Designing an antibody Fv against an Apiospora EthD domain-containing protein

The starting design is an antibody Fv, made of the variable domains of a heavy chain (HC) and a light chain (LC). It sits across a helical stretch and a neighboring strand of its target, an EthD domain-containing protein from Apiospora.

Target sequence: MPAVAFAAYPKGAQMNLEYYQTKHVPWVFGLWQPYAKAYRLLQGGADSPYEVIIEIDLDHADDLAKANAQLTPEQAQAMQDDLANYSQKPPVFWVTDVVKTGSNSSTA

Starting design: VH: EVQLVQSGAEVKKPGESLKISCKGSGYDFVEYFLAWVRQMPGKGLEWMGMILALYLFLRYSPSFQGQVTISADKSITTAYLQWSSLKASDTAMYYCARLVLSKNEKRSYWGQGTLVTVSS VL: DIVMTQTPLSSPVTLGQPASISCRSSQSLLNSSGNNALSWLQQRPGQPPRLLIYKASNRASGVPDRFSGSGAGTDFTLKISRVEAEDVGVYYCMQTVQFPLTFGGGTKVEIK

Backbone model:
Amino acid sequence: MPAVAFAAYPKGAQMNLEYYQTKHVPWVFGLWQPYAKAYRLLQGGADSPYEVIIEIDLDHADDLAKANAQLTPEQAQAMQDDLANYSQKPPVFWVTDVVKTGSNSSTA
Amino acid sequence: EVQLVQSGAEVKKPGESLKISCKGSGYDFVEYFLAWVRQMPGKGLEWMGMILALYLFLRYSPSFQGQVTISADKSITTAYLQWSSLKASDTAMYYCARLVLSKNEKRSYWGQGTLVTVSS
Amino acid sequence: DIVMTQTPLSSPVTLGQPASISCRSSQSLLNSSGNNALSWLQQRPGQPPRLLIYKASNRASGVPDRFSGSGAGTDFTLKISRVEAEDVGVYYCMQTVQFPLTFGGGTKVEIK
């Protein structure tokens, strides 16, 4: 069953979004290959409880554990340490199953 | 004043379940790895695995994979080590710890230990 | 898995004399950042372990100058320049270059 991993950074995180999207995200996405399939980086509006959300597509919910199992201790620590370079607050992080997908089949 | 406070000693019989805890305080719990280390009576140290709530990182030593469950509850800053069916060979002291890996941290932090005794 | 071999297994030492503990790894402990990911831990009787040395040669906070670490690659040494009564205990090396994290078998330091 396809899955999505979420990292959601609360309001007040004061994200360095350029660093996050050009340095942190490509690096972690690369470390998580082949399990991380795609991502969507979302910026929250005024009504959002989160400043930034990233969605990471997985083939299975267990794939995040497999992706992390590939890391060395140095890489695992470096991923954690990089938070201070782009955010004042840690994200909330979770994984969900994709139970249904809909689209407009009239896509030109 | 980082502190790791573990649950109290346990006396159990083979086949029983058990969940022991390690409560962290004085730091941002989700931002640091927390390891479990076993020390069998009169023996050395064995790394069992570790957890980081950030990125849902969970890693087991191959020797303990499938033998124990490591988990955490972020809302109460507590990590757990759990057995579904204890064996006499599980008799040991169990420590939780914040180990120094590659970060510029100059100190490790260890819980006081939880003695688990499994006997008929 | 990286096997960590400590020698000696037991080191009885006269108070005020030096002690030297060896740790050999089955693979290099040099990580991609150029650091030797080797720590030394001390476990006093009845106490949890504590960190003495990290990155092979750096003293942890609060560790006396009489403790020093040296070595690189696969061969590492912990030295106590002048053993004091409070140094009695078991010393472990630990590698953090790859998972699983592994410890040496321990070296017991005791006063003779």
């Amino acid at each position: 069953m396809p899955a999505v991993a979420f990292a959601a950074y609360p309001k007040g995180a004061q994200m360095n979004l350029e660093y996050y999207q050009t340095k942190h995200v490509p690096w972690v996405f690369g470390l998580w290959q082949p399990y991380a399939k795609a991502y969507r980086l979302l910026q929250g509006g005024a009504d959002s409880p989160y400043e930034v959300i990233i969605e990471i597509d997985l083939d299975h919910a267990d794939d995040l554990a497999k992706a992390n199992a590939q890391l060395t201790p140095e890489q695992a620590q470096a991923m954690q340490d990089d938070l201070a370079n782009y955010s004042q607050k840690p994200p909330v992080f979770w994984v969900t199953d994709v139970v249904k997908t809909g689209s407009n089949s009239s896509t030109a | 004043e980082v502190q790791l406070v573990q649950s109290g000693a346990e006396v159990k019989k083979p086949g029983e379940s058990l969940k022991i805890s390690c409560k962290g305080s004085g730091y941002d719990f989700v931002e640091y790895f927390l390891a479990w280390v076993r020390q069998m009576p009169g023996k050395g140290l064995e790394w069992m695995g570790m957890i980081l709530a950030l990125y849902l990182f969970l890693r087991y030593s191959p020797s303990f994979q499938g033998q124990v469950t490591i988990s955490a509850d972020k809302s109460i800053t507590t990590a757990y080590l759990q057995w579904s069916s204890l064996k006499a060979s599980d008799t040991a002291m169990y420590y939780c710890a914040r180990l120094v890996l590659s970060k510029n941290e100059k100190r490790s932090y260890w819980g006081q230990g939880t003695l688990v005794t499994v006997s008929s | 898995d990286i096997v960590m071999t400590q020698t000696p297994l037991s080191s009885p030492v006269t108070l005020g004399q030096p002690a030297s503990i060896s740790c050999r790894s089955s693979q290099s402990l040099l990580n991609s950042s150029g650091n030797n990911a080797l720590s030394w831990l001390q476990q006093r009787p009845g106490q949890p372990p504590r960190l003495l040395i990290y990155k092979a040669s750096n003293r942890a906070s609060g560790v006396p100058d009489r403790f020093s670490g040296s070595g690189a690659g696969t061969d590492f040494t912990l030295k106590i320049s002048r053993v004091e009564a409070e140094d009695v205990g078991v010393y472990y090396c630990m590698q953090t270059v790859q998972f699983p994290l592994t410890f040496g078998g321990g070296t017991k330091v005791e006063i003779k």

Every structure and every verdict on binding here comes from computation, with nothing measured. Numbering runs sequentially along each chain instead of following an antibody scheme, and residues without an HC or LC label belong to the target.

CDR-H2 supplies much of the interface. HC Leu54 lies against Gln80 and Pro91, HC Tyr55 reaches Trp32, Met79 and Phe93, and HC Leu56 meets Leu64, Phe93 and Trp94. CDR-H1 and CDR-H3 touch the helix carrying Gln77 and Gln80. CDR-L3 covers Pro73, while CDR-L1 hydrogen bonds to Glu74. Each step mutates the best design so far, called the parent sequence, and is judged against it.

1. HC phenylalanine 33 to lysine, with HC leucine 54 to asparagine, is strongly disfavored by the calculation. The lysine hydrogen bonds to Gln77 and Gln80, but the ring's packing against Ala76 and Gln77 is gone. The asparagine only grazes Pro91 and its neighbors. The new polar contacts seem a poor trade for the lost nonpolar surface.

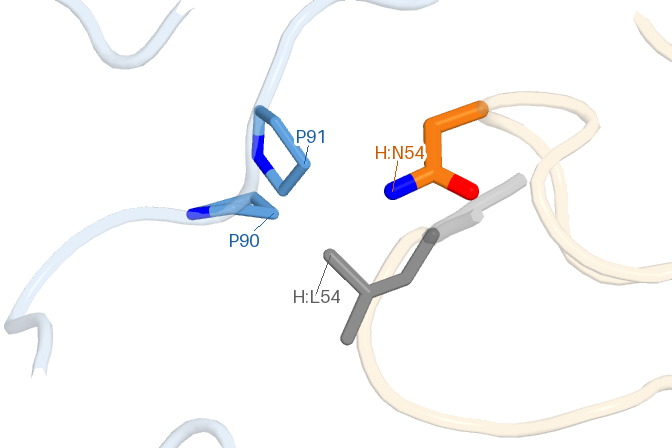
HC leucine 54 to asparagine near Pro90 and Pro91, with the old binder laid onto the new pose, the old side chain gray, the new one orange and target residues blue. Dashes in these pictures mark polar contacts in a single prediction; some don't hold up in repeat predictions, and the text doesn't count them.

2. Changing HC arginine 59 to lysine and LC serine 32 to aspartate leaves the calculation about even, so the parent sequence stays. The lysine keeps the hydrogen bond to the Ala69 backbone but drops the one to Leu71. The aspartate brings a like charge near Glu74, although its backbone still bonds to that residue.

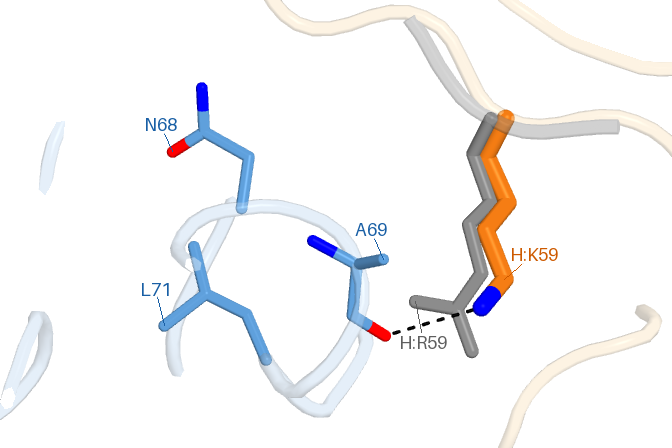
HC arginine 59 to lysine beside Asn68, Ala69 and Leu71.

3. The calculation strongly disfavors HC tyrosine 55 to histidine together with LC phenylalanine 99 to arginine. The old rings rest against Trp32, Met79 and Phe93, and against Leu71, Thr72 and Pro73, respectively. The variant cannot be placed reliably, so its contacts are unknown. Putting more polar groups on these largely nonpolar patches is a plausible cause.

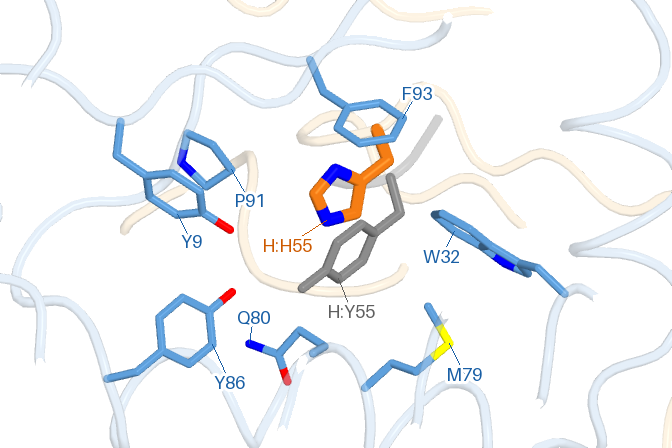
HC tyrosine 55 to histidine, laid onto the earlier pose among Trp32, Met79 and Phe93.

4. HC leucine 54 to glutamine, paired with LC serine 32 to aspartate, is disfavored. The glutamine still touches Gln80 and swaps packing on Pro91 for a hydrogen bond to its backbone. HC Glu31 and LC Ser33 lose their backbone bonds to the target. Since the aspartate beside Glu74 is tolerated in step 2, suspicion falls on the glutamine, though neither mutation is tested alone.

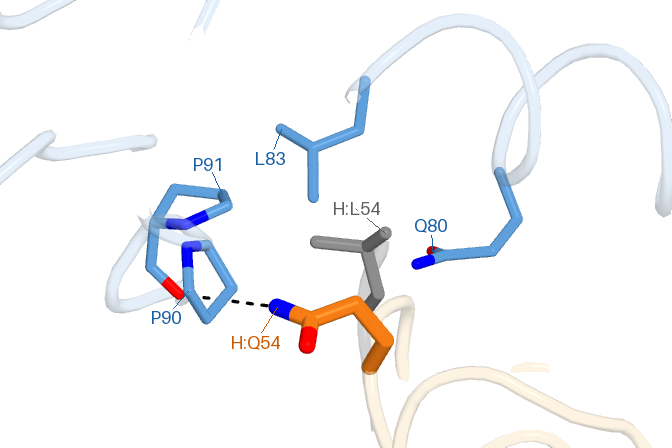
HC leucine 54 to glutamine with Gln80, Leu83, Pro90 and Pro91.

5. Mutating LC asparagine 31 to lysine and LC valine 97 to leucine gives a design the calculation disfavors. The lysine forms a salt bridge with Glu74, but LC Ser32 and LC Ser33 lose hydrogen bonds to that same residue. The leucine, like the valine, only skims Thr72 and Pro73. The loop's hydrogen bonds may be worth more than an added charge pair.

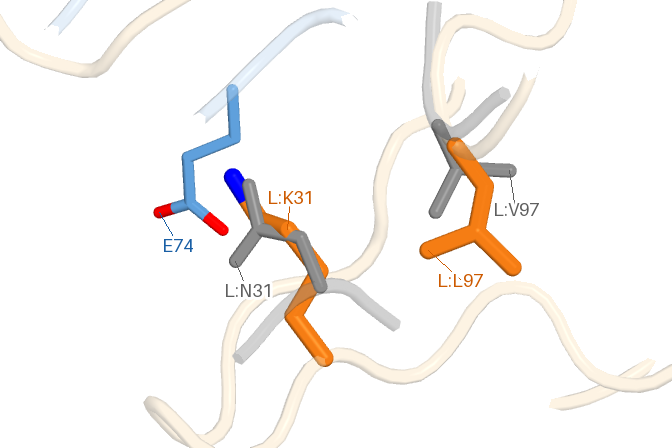
LC asparagine 31 to lysine and LC valine 97 to leucine, shown with Glu74.

6. HC tyrosine 55 to methionine plus LC glutamine 98 to leucine is neither favored nor disfavored, and is not kept. Methionine retains the backbone bond to Asn68 and the contact with Met79, while giving up His24, Trp32 and Phe93. The leucine stays at the fringe near Pro73. A flexible nonpolar side chain apparently can stand in for the ring.

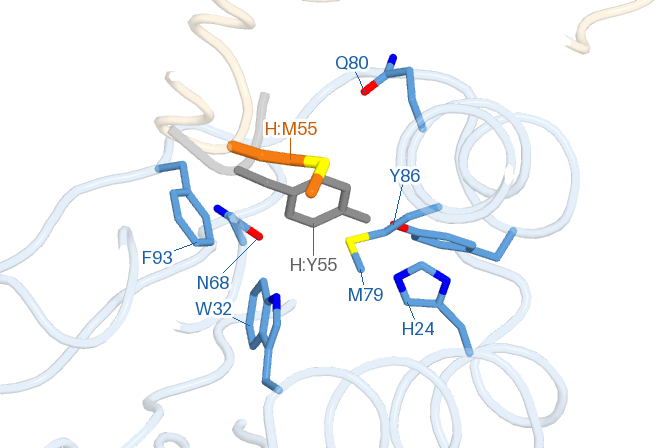
HC tyrosine 55 to methionine amid His24, Trp32, Asn68, Met79 and Phe93.

7. The calculation disfavors HC leucine 56 to glycine combined with LC asparagine 31 to aspartate. Glycine has no side chain to offer Leu64, Phe93 and Trp94, and neighboring HC Tyr55 loses its bond to Asn68. The aspartate still touches Glu74, now with a like charge. Lost packing and repulsion could both contribute.

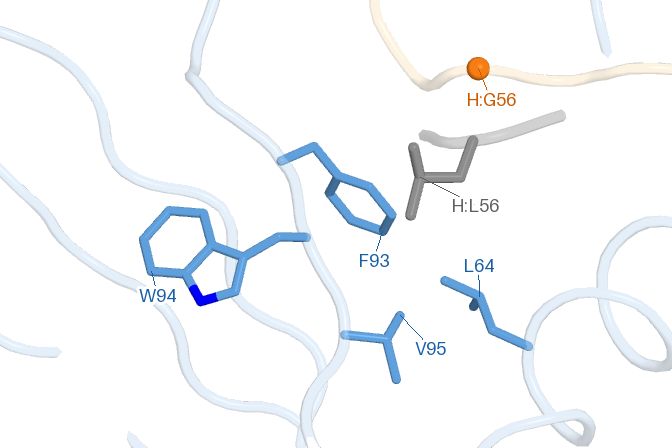
HC leucine 56 to glycine facing Leu64, Phe93, Trp94 and Val95.

8. LC asparagine 31 to tryptophan, with LC phenylalanine 99 to threonine, is heavily disfavored. The tryptophan keeps contact with Glu74. The small threonine reaches only Pro73, where the ring also covered Leu71 and Thr72, and LC Leu101 slips off Pro73. Thinner coverage here is a likely cost, though the bulky tryptophan may share the blame.

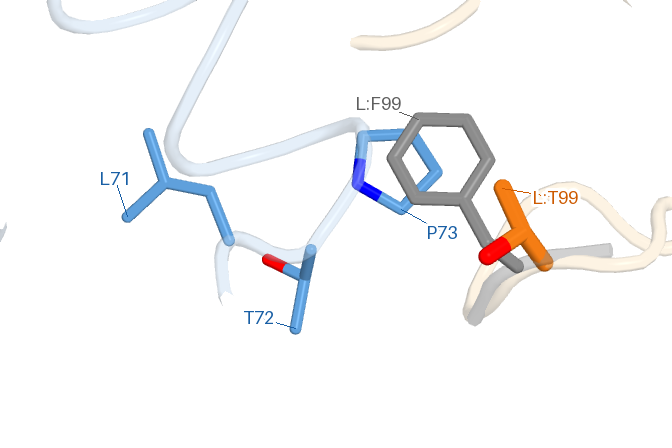
LC phenylalanine 99 to threonine next to Leu71, Thr72 and Pro73.

9. HC tyrosine 55 to phenylalanine, with HC serine 102 to aspartate, is favored by the calculation, and both enter the parent sequence. Without its hydroxyl, the ring loses the His24 hydrogen bond and lies against Met79, Gln80 and Phe93. The aspartate gives up Gln77 and sits near the like charge of Glu74. The gain may come from their neighbors: HC Leu56 adds a backbone bond to Asn68, and HC Lys103 forms a salt bridge with Asp81.

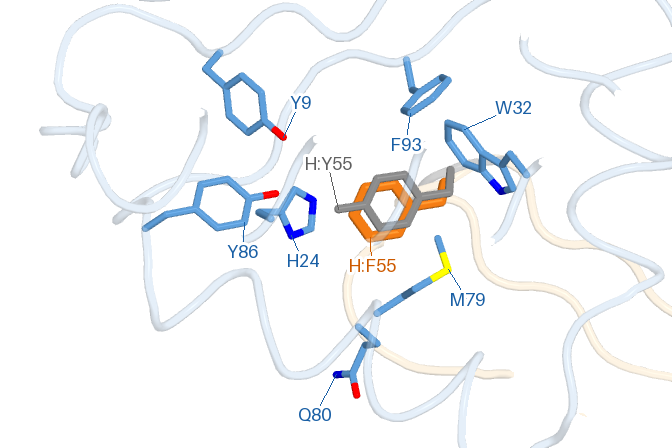
HC tyrosine 55 to phenylalanine among His24, Trp32, Met79, Gln80 and Phe93.

10. Changing HC arginine 59 to phenylalanine and LC serine 32 to arginine is disfavored by a wide margin. The ring touches Asn68, Leu71 and Ala76 but cannot replace the hydrogen bonds to the Ala69 and Leu71 backbone. The new LC arginine bonds to Glu74 through its backbone alone, and HC Phe55 loses its bond to Asn68. The extra packing seems not to cover these losses.

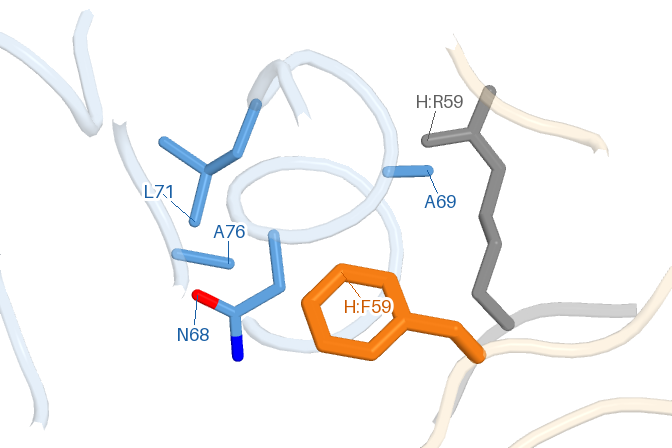
HC arginine 59 to phenylalanine beside Asn68, Ala69, Leu71 and Ala76.

11. The calculation favors HC glutamate 31 to valine together with LC serine 32 to threonine, and the pair is carried forward. Valine keeps the backbone bond to Gln80 and the contact with Leu83, and adds Pro90. Threonine preserves serine's hydrogen bonds to Glu74. A small nonpolar side chain plausibly suits Leu83 and Pro90 better than an acid, though the step does not separate the mutations.

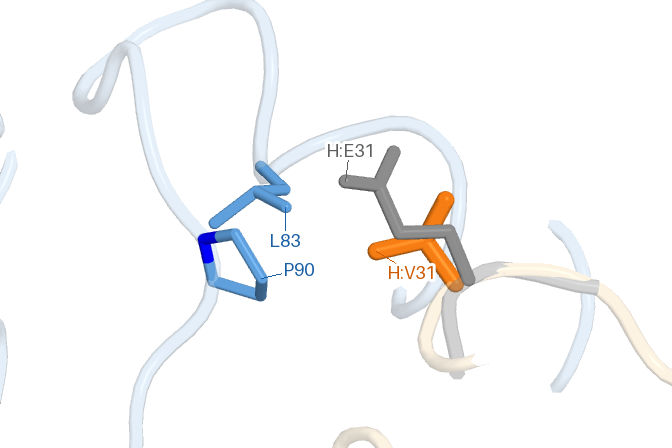
HC glutamate 31 to valine near Leu83 and Pro90.

12. HC tyrosine 32 to proline plus HC glutamate 105 to leucine is disfavored. Neither position does more than brush the target, before or after. However, HC Val30 and HC Val31 both come away from Pro90, and the latter also leaves Leu83. Proline restricts the backbone, so it may be reshaping CDR-H1.

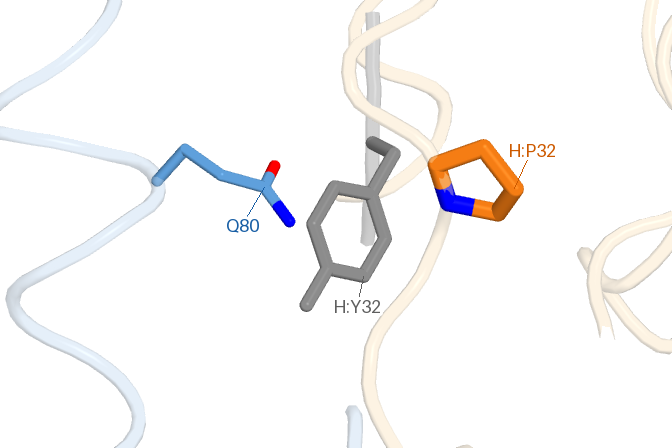
HC tyrosine 32 to proline, shown with Gln80.

13. With HC phenylalanine 55 to tryptophan and HC leucine 56 to isoleucine, the design is disfavored by the calculation. Tryptophan hydrogen bonds to Gln80 and touches Pro91 and Phe93, but leaves Ala76 and Met79. Isoleucine keeps Phe93 while losing Leu64 and Trp94. Neither backbone bonds to Asn68 any longer, which suggests that shape matters here as well as hydrophobicity.

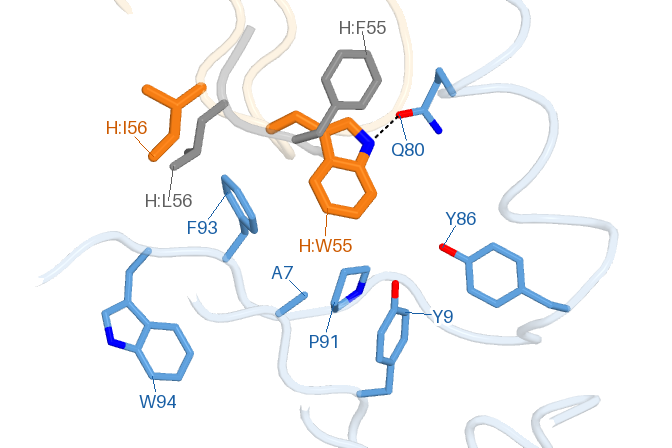
HC phenylalanine 55 to tryptophan and HC leucine 56 to isoleucine, with Gln80, Pro91, Phe93 and Trp94.

14. The calculation strongly disfavors HC valine 31 to tyrosine paired with HC leucine 54 to phenylalanine. Tyrosine makes the same contacts as valine, phenylalanine trades Gln80 for Pro90, and HC Leu56 loses its backbone bond to Asn68. These modest changes do not explain so large a drop, although both rings press on Leu83 and Pro90 and may crowd that patch.

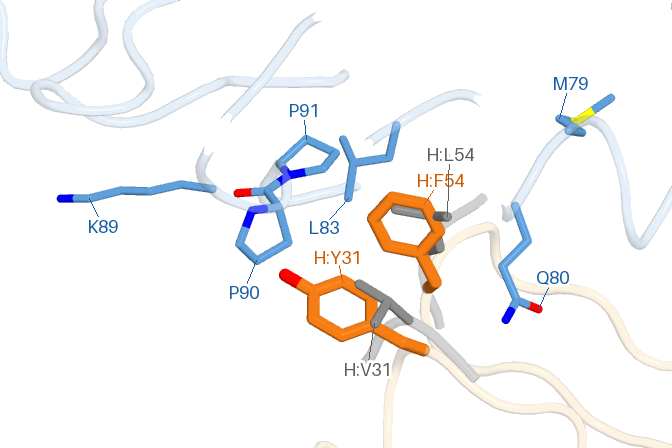
HC leucine 54 to phenylalanine and HC valine 31 to tyrosine around Gln80, Leu83, Pro90 and Pro91.

15. Mutating HC alanine 53 to leucine and LC leucine 101 to phenylalanine is favored, giving a new parent sequence. The HC leucine only grazes Phe93, as alanine did, and the LC ring takes over the contact with Pro73. HC Phe57 picks up Ala76, while HC Val31 loses Leu83 and LC Phe99 loses Leu71. Aromatic rings often pack well against proline, but the contacts give no clear reason for the gain.

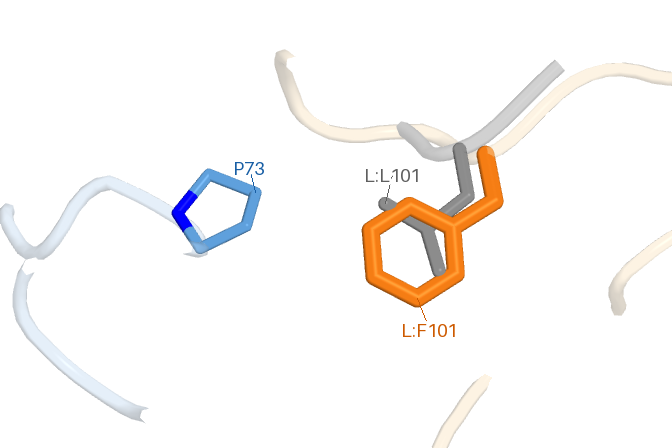
LC leucine 101 to phenylalanine beside Pro73.

16. HC phenylalanine 55 to tyrosine, with LC phenylalanine 99 to tyrosine, makes little difference to the calculation, and the parent sequence stands. The HC tyrosine keeps Asn68, Met79 and Phe93 and hydrogen bonds to the Ala76 backbone. The LC tyrosine covers Thr72 and Pro73 as before. Both sites appear to accept a hydroxyl, which cautions against crediting step 9 to its removal.

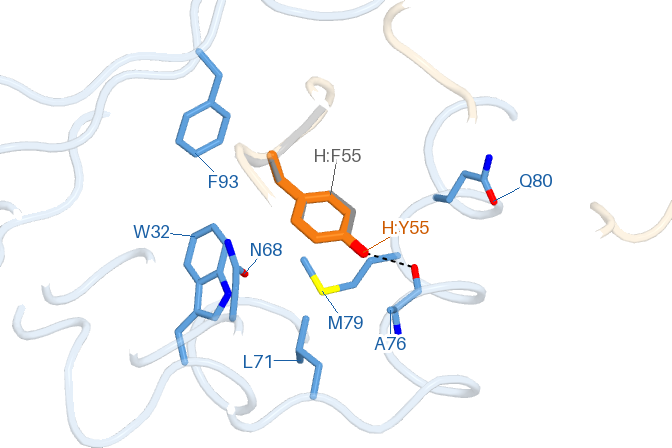
HC phenylalanine 55 to tyrosine among Asn68, Leu71, Ala76, Met79 and Phe93.

17. The calculation is roughly indifferent to HC arginine 59 to leucine combined with LC phenylalanine 99 to tryptophan, so neither is adopted. Leucine still touches Ala69 but makes no hydrogen bonds to the target backbone. Tryptophan keeps Thr72 and Pro73 and adds its own bond to the Leu71 backbone, perhaps offsetting that loss.

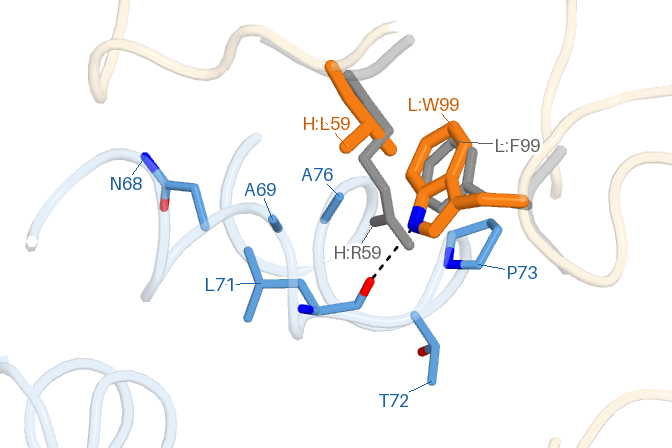
LC phenylalanine 99 to tryptophan and HC arginine 59 to leucine, with Ala69, Leu71, Thr72 and Pro73.

The best design overall comes from step 15, and the calculation strongly favors it over the start, with a confidently predicted interface. It carries HC Val31, HC Leu53, HC Phe55, HC Asp102, LC Thr32 and LC Phe101.

Final design: VH: EVQLVQSGAEVKKPGESLKISCKGSGYDFVVYFLAWVRQMPGKGLEWMGMILLLFLFLRYSPSFQGQVTISADKSITTAYLQWSSLKASDTAMYYCARLVLDKNEKRSYWGQGTLVTVSS VL: DIVMTQTPLSSPVTLGQPASISCRSSQSLLNTSGNNALSWLQQRPGQPPRLLIYKASNRASGVPDRFSGSGAGTDFTLKISRVEAEDVGVYYCMQTVQFPFTFGGGTKVEIK

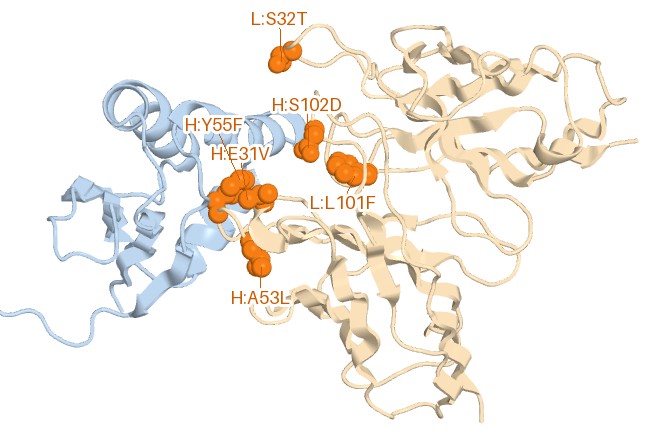
The whole final complex, with the target pale blue, the binder pale orange and side chains that differ from the start as orange spheres.

What does this target want from a binder? Because the mutations come in pairs, preferences at single positions are inferences. The predictions favor a nonpolar CDR-H2 whose backbone hydrogen bonds to Asn68. That means leucine at HC 54 against Gln80, Leu83, Pro90 and Pro91, leucine at HC 56 against Leu64, Phe93 and Trp94, and phenylalanine, tyrosine or methionine at HC 55 against Met79. HC Phe33 and HC Phe57 add packing around Ala76, and a compact valine suits HC 31 beside Pro90. HC 59 accepts arginine, lysine or leucine near Ala69.

On the LC side, the predictions favor aromatic rings at LC 99 and LC 101 over Pro73. Around Glu74 they favor small, neutral, polar side chains: asparagine at LC 31, threonine or serine at LC 32, and serine at LC 33.

The changes to avoid are those seen in disfavored pairs: polar or aromatic replacements at HC 54, histidine or tryptophan at HC 55, glycine or isoleucine at HC 56, phenylalanine at HC 59, proline at HC 32, charge or bulk at LC 31, and loss of the ring at HC 33 or LC 99. Across these steps, the predictions tend to favor closely fitting side chains that leave the hydrogen bonds to Asn68 and Glu74 intact.